The target was Bdf1p from Rhizophagus irregularis.

Target sequence: MDLFTINLKLENNQYKNLKEFEKDIRLMFRNCYTYNDVKSKEYCSGEKLESIFNEKWNEKIILQDRQTRELRRTRE

Starting minibinder: NKAIKAIEEALDYIIDEIEKKGGSSMRKYLKLLIRLLMIRERILEAEAKGEKVDKEEIEKEIEEILKEALQ

Backbone model:
Amino acid sequence: MDLFTINLKLENNQYKNLKEFEKDIRLMFRNCYTYNDVKSKEYCSGEKLESIFNEKWNEKIILQDRQTRELRRTRE
Amino acid sequence: NKAIKAIEEALDYIIDEIEKKGGSSMRKYLKLLIRLLMIRERILEAEAKGEKVDKEEIEKEIEEILKEALQ
Repeated sequence: MDLFTINLKLENNQYKNLKEFEKDIRLMFRNCYTYNDVKSKEYCSGEKLESIFNEKWNEKIILQDRQTRELRRTRE
Repeated sequence: NKAIKAIEEALDYIIDEIEKKGGSSMRKYLKLLIRLLMIRERILEAEAKGEKVDKEEIEKEIEEILKEALQ
């Protein structure tokens, strides 16, 4: 899984929701770490990109979705 | 370096828009997010090879992405 593949899936409407998109992004990071040496530029670039993604995506997307689900559950 | 910083700032903005607007605009913002990441990879790959990037072209591409995000 890489950015090129994710872009193709996105252009072909292969993602029904943000969770499916996030799953492929997370797989891209894991593949980066599996196939590149920890000292490589590719590994370092992947770590920085994942840090940016976690900082922005986890705080803004994941936490917000979880709070919304809890509010619905408590009102039923 | 400056281009990378601009990309990171644009990523932050687009992720904010995904959180705020959601639903019907999701695919639009995800496409813009992926375009920014692909530009970042192009810059980093060129720098690793010691090749020069066309900074004016890169800045234009980022500006076009941000204009589309504002629509």

All structures and effects described here were computed, and none was measured by experiment.

The first mutant, E8→R + I18→V + L30→Y + I34→P, was much less likely to bind than the starting design, by the model. It had no reliable placement on the target, so only the old contacts offer clues. On the binder's first helix, E8 had formed a salt bridge with target K48, and I18 had touched target L18 and I61. On the second, L30 and I34 had covered a hydrophobic patch around target L10 and F21. Proline disrupts helices, making it a suspect, though any of the mutations could have contributed.

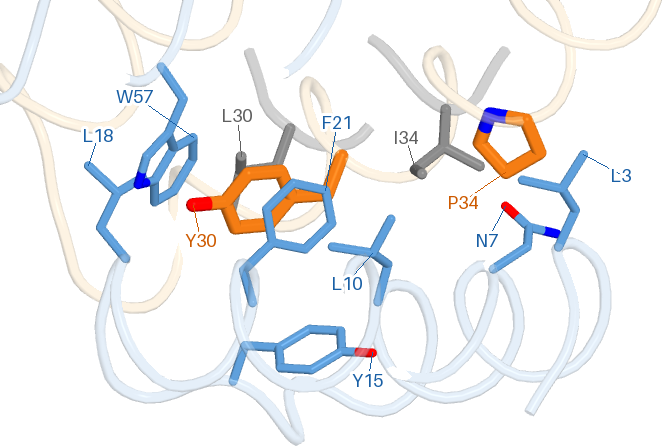
L30→Y and I34→P near target L10, L18, F21 and W57, with old side chains in gray, new ones in orange and target residues in blue. Throughout, dashed lines are the polar contacts of just the one model drawn; a bond that most other predictions lack is treated as absent in the text.

R27→Q left the modelled interaction essentially unchanged. The arginine, on the second helix, had rested against target L10 and hydrogen-bonded to N13, whereas the shorter glutamine only grazed them. Binder K31 also lost its salt bridge with target E11. These polar contacts seemed to matter little, and the starting design remained the running best.

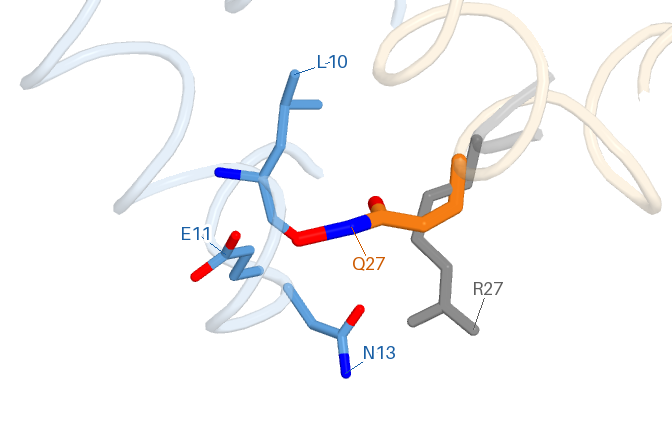
R27→Q beside target L10, E11 and N13.

With L30→V + L37→Q, the binder was predicted to bind far more weakly, and the model could not settle on a bound arrangement. Binder L30 had nestled among target L10, L18, F21 and W57, while L37 had met target L3 and L49. Shortening one leucine and making the other polar plausibly weakened the hydrophobic center of the interface.

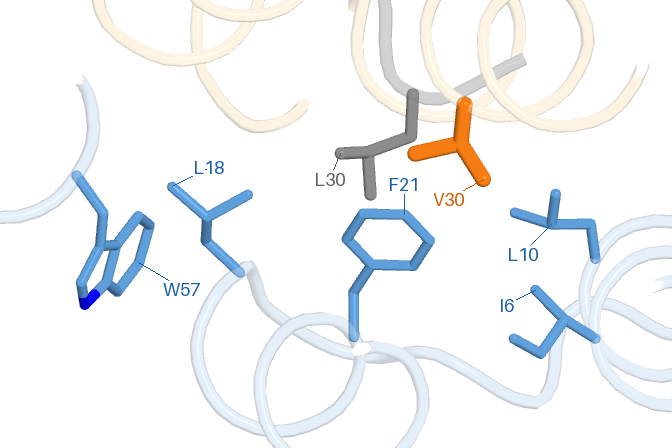
L30→V facing target I6, L10, L18, F21 and W57.

I34→V + E45→M was predicted to stabilize the complex greatly and became the running best. The smaller valine kept target N7 and F21 and exchanged I6 for L3. Farther along the second helix, E45 had lacked a steady partner, but methionine lay against target K41, E42 and S45. Binder L44 also gained target K48 and L49, although L37 lost L49. A flexible, nonpolar side chain may have extended the interface by covering the hydrocarbon stems of charged residues, but neither mutation was tried alone.

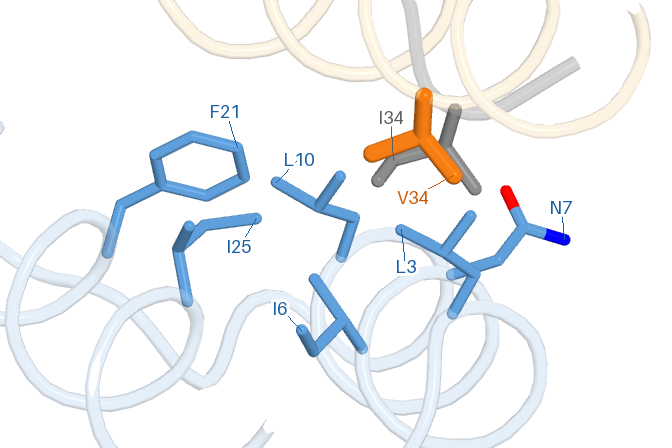
I34→V among target L3, I6, N7, L10, F21 and I25.

K31→V + L37→W gave what was expected to be a much weaker binder, with no trustworthy model of the complex. Binder K31 had touched target L10 and paired with E11, and L37 had contacted target L3. Valine cannot form a salt bridge and is less favorable in helices, while tryptophan may have been too bulky for the space leucine occupied.

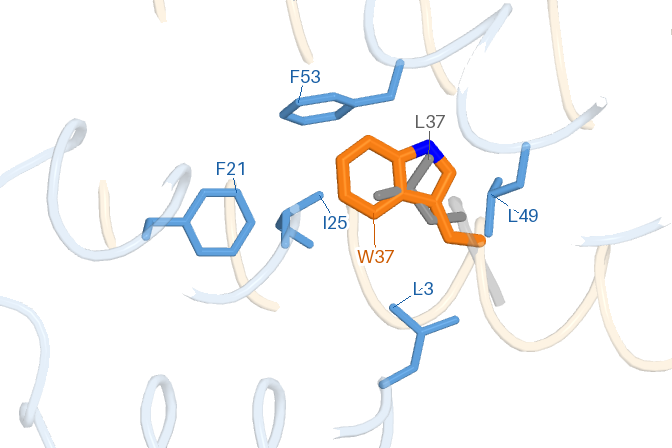
L37→W near target L3, F21, I25, L49 and F53.

The modelled interaction got weaker with E8→F. In the running best, binder E8 formed a salt bridge with target K56 despite lying near the similarly charged E55. Phenylalanine gave up that pairing to lean on target I52, and several contacts shifted along the second helix. The ring apparently did not repay the loss of a charge suited to the nearby lysine.

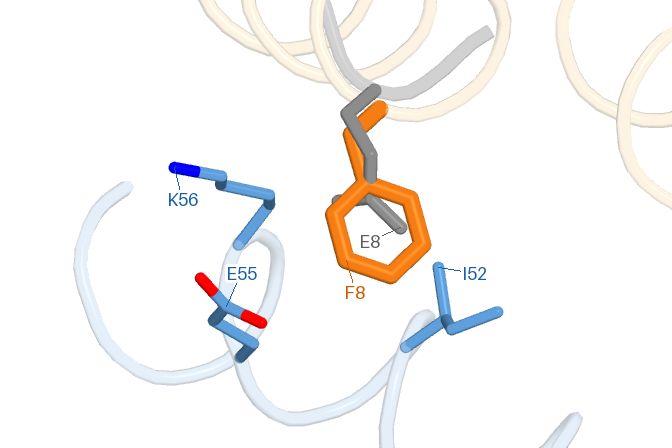
E8→F beside target I52, E55 and K56.

E8→W + K31→E + V34→A + A48→Y was predicted to destabilize the complex severely, and no dependable bound structure emerged. The mutant removed the acid paired with target K56 and put a negative charge where K31 had paired with target E11. It also trimmed the valine touching target L3, N7 and F21, and enlarged the alanine next to target K41. Repulsion, lost packing and crowding were all possible, and could not be separated.

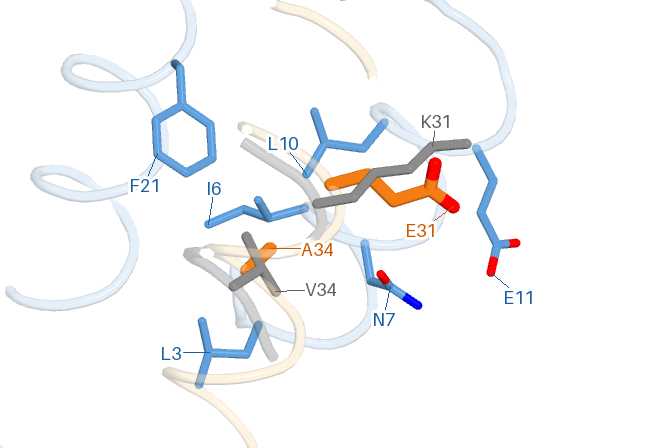
V34→A and K31→E near target L3, I6, N7, L10, E11 and F21.

The mutant L11→I + I15→F + K31→Q + M38→L was predicted to bind much more weakly. Binder I11 contacted target K56 and L38 retained target L3, but F15 no longer reached target I61, and Q31 lost the salt bridge with E11. Elsewhere, binder D16, L33 and R40 lost contacts with target K60, W57 and L49, respectively. A rigid ring at position 15 may have fitted poorly and shifted the helices, though it could not be singled out.

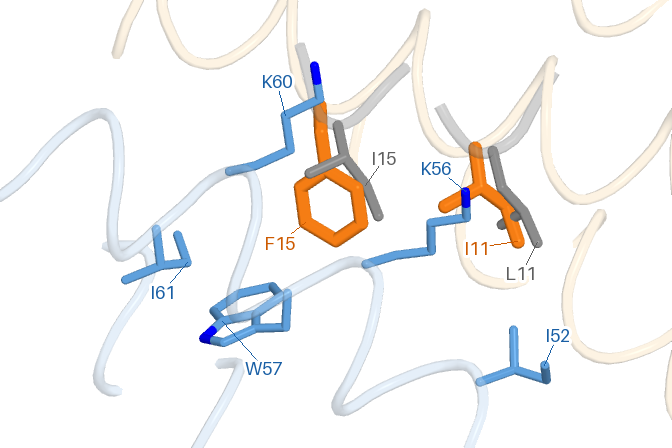
I15→F and L11→I facing target I52, K56, W57, K60 and I61.

I15→L strengthened the modelled interaction and was carried into the running best. Leucine, on the first helix, touched the same target residues as isoleucine: K56, W57, K60 and I61. The contacts did not explain the gain, since binder L33 lost target W57 and D12 came near the like charge of target E59. Leucine's greater preference for helices, or a better fit of its differently branched side chain, may have helped.

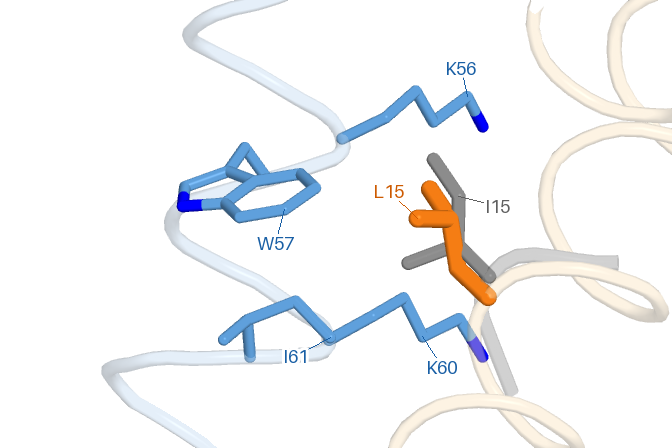
I15→L against target K56, W57, K60 and I61.

E8→Y + L44→Y produced a weaker binder, by the model's estimate. Like phenylalanine before it, Y8 traded the salt bridge with target K56 for contact with I52. Binder Y44 kept target K48 and gained C44 and S45, but left the hydrophobic L49, while binder L37 lost target F53. Because a ring at position 8 had already been unfavorable alone, the decline could not be pinned on Y44.

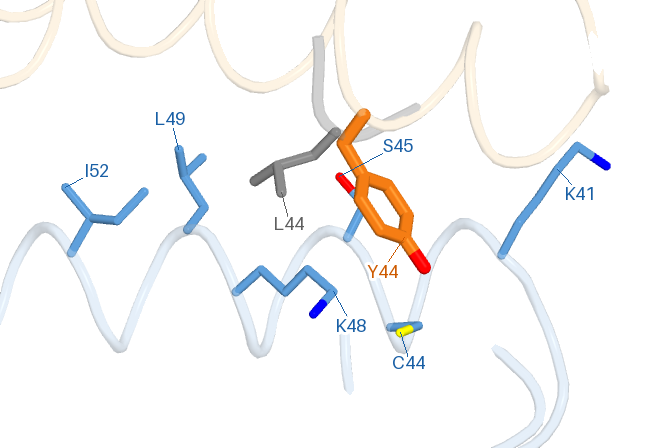
L44→Y near target K41, C44, S45, K48, L49 and I52.

R27→Q, now made on the updated running best, again had no appreciable effect on predicted binding. Arginine had touched target L10 and N13 and hydrogen-bonded to the L10 backbone. Glutamine bonded to the backbone of target Y15 instead. One hydrogen bond seemed to substitute for the other, and the mutation was not kept.

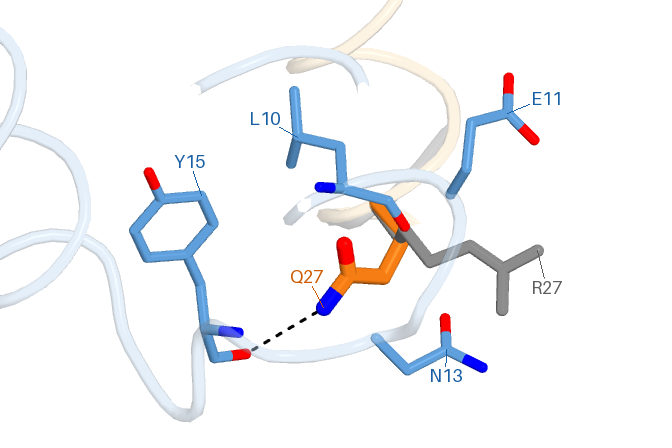
R27→Q alongside target L10, E11, N13 and Y15.

M38→E was expected to bind about as well as the running best, which stayed in place. Both side chains lay against target L3 from the second helix. Glutamate's hydrocarbon stem could probably supply that contact while its charged tip stayed in water, suggesting a partly exposed position.

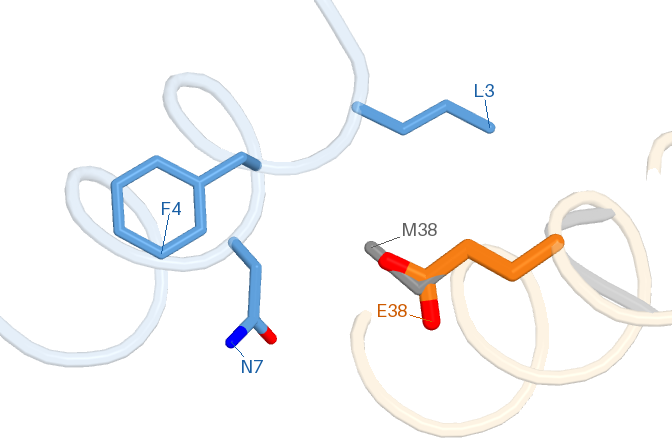
M38→E next to target L3, F4 and N7.

The mutant R27→Q + R40→L was predicted to bind more tightly, and it became the running best. Q27 again bonded to the backbone of target Y15, and L40 touched target L49 and I52, as arginine had. Binder E47 gained a salt bridge with target K48, while E8 lay against target K56 and nearer E55. Since R27→Q alone had been neutral on this background, R40→L was the likely source of the gain. Leucine presumably covered the two hydrophobic residues without bringing a charge along.

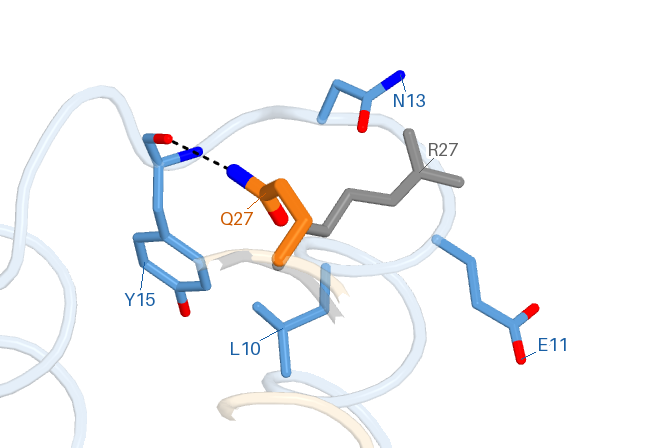
R27→Q with target L10, E11, N13 and Y15.

I4→F + L40→F was predicted to destabilize the complex. Binder I4 had only brushed target I52, and F4 found no lasting partner. F40 still met target L49 and I52, but binder E47 lost its salt bridge with target K48, and binder E41 lost L49. Although binder L44 gained a backbone hydrogen bond to target S45, the larger ring at 40 may have disturbed its neighbors. An effect of F4 could not be excluded.

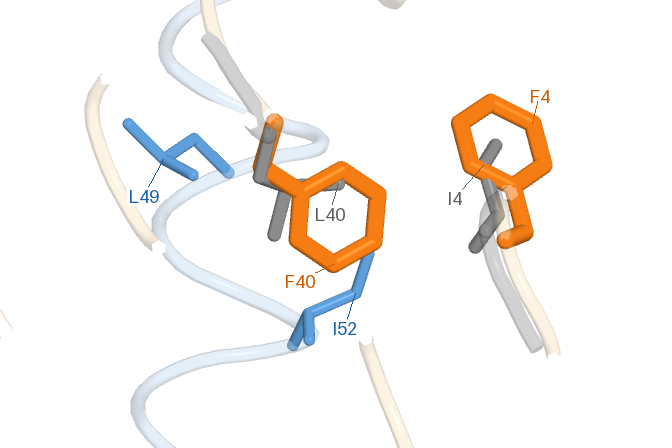
L40→F and I4→F near target L49 and I52.

With N1→S + L11→M + K31→S + L44→F, the modelled interaction got stronger, and all four mutations entered the running best. Position 1 had no steady target contact before or after, and S31 merely skimmed target N7 and L10, giving up lysine's contact with E11. Binder M11 added target I52 to K56. F44 kept target K48 and L49, added I52 and S45, and made a backbone hydrogen bond to S45. Binder Q27, L30 and L37 also picked up target L10, W57 and L49, respectively. Broader hydrophobic coverage was a plausible cause, though no mutation was isolated.

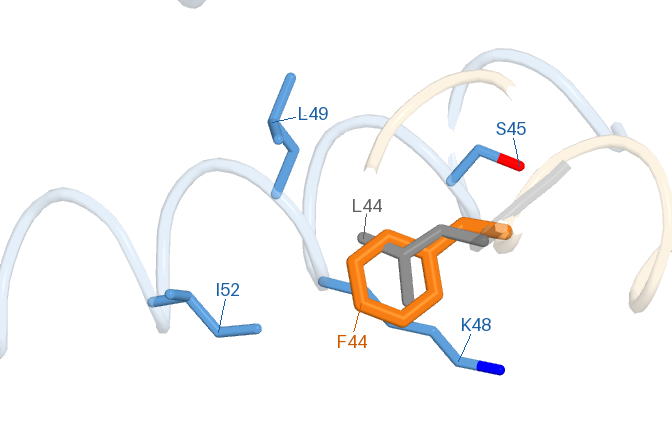
L44→F against target S45, K48, L49 and I52.

M11→D + Q27→T made the binder far less likely to bind, by the model. Aspartate lost target I52 and hardly reached K56. Threonine still touched target L10 but lost the hydrogen bond to its backbone. Binder S31 gained a hydrogen bond to target N7, while E19 lost target Q64 and L37 lost F53. A short, charged residue was probably a poor replacement for methionine over a nonpolar surface, although threonine may have shared the blame.

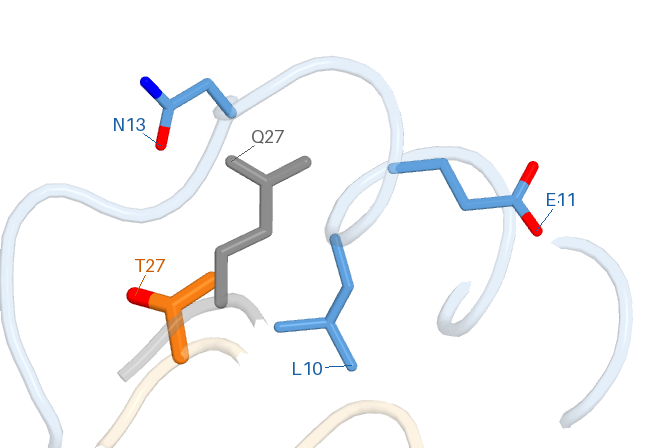
Q27→T beside target L10, E11 and N13.

The best design overall was therefore the one completed by N1→S + L11→M + K31→S + L44→F, which also carried I34→V, E45→M, I15→L, R27→Q and R40→L. It was predicted to bind far more tightly than the starting design, with a confidently modelled interface.

Final sequence: SKAIKAIEEAMDYILDEIEKKGGSSMQKYLSLLVRLLMILERIFMAEAKGEKVDKEEIEKEIEEILKEALQ

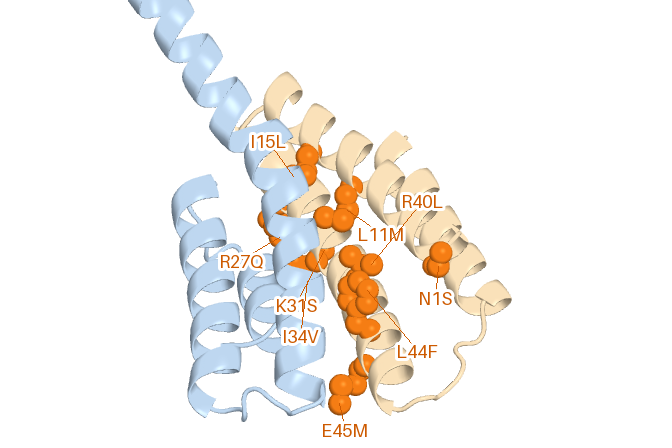
The final complex, with the target in pale blue, the binder in pale orange and side chains that differ from the start as orange spheres.

Against this target, the predictions favored a hydrophobic face of mostly medium-sized side chains. On the binder's second helix, L30, L33, V34 and L37 covered the patch formed by target L3, L10, L18, F21, L49, F53 and W57. On the first, leucine suited position 15, against target W57 and I61. The favored designs extended this face with L40, F44 and M11 around target L49 and I52, and M45 over target K41 and E42, though several of these arrived only in combination.

At the edges, the predictions preferred glutamate to an aromatic ring at binder position 8, near target K56, and the final design paired D12, D16 and E47 with target K56, K60 and K48. Position 27 accepted arginine or glutamine, position 38 accepted methionine or glutamate, and K31 was dispensable. The changes to avoid, judged from combined mutants and so with less certainty, were proline or alanine at 34, a polar residue at 37, aspartate at 11, valine at 30, and bulky rings at 15, 30, 37 or 40.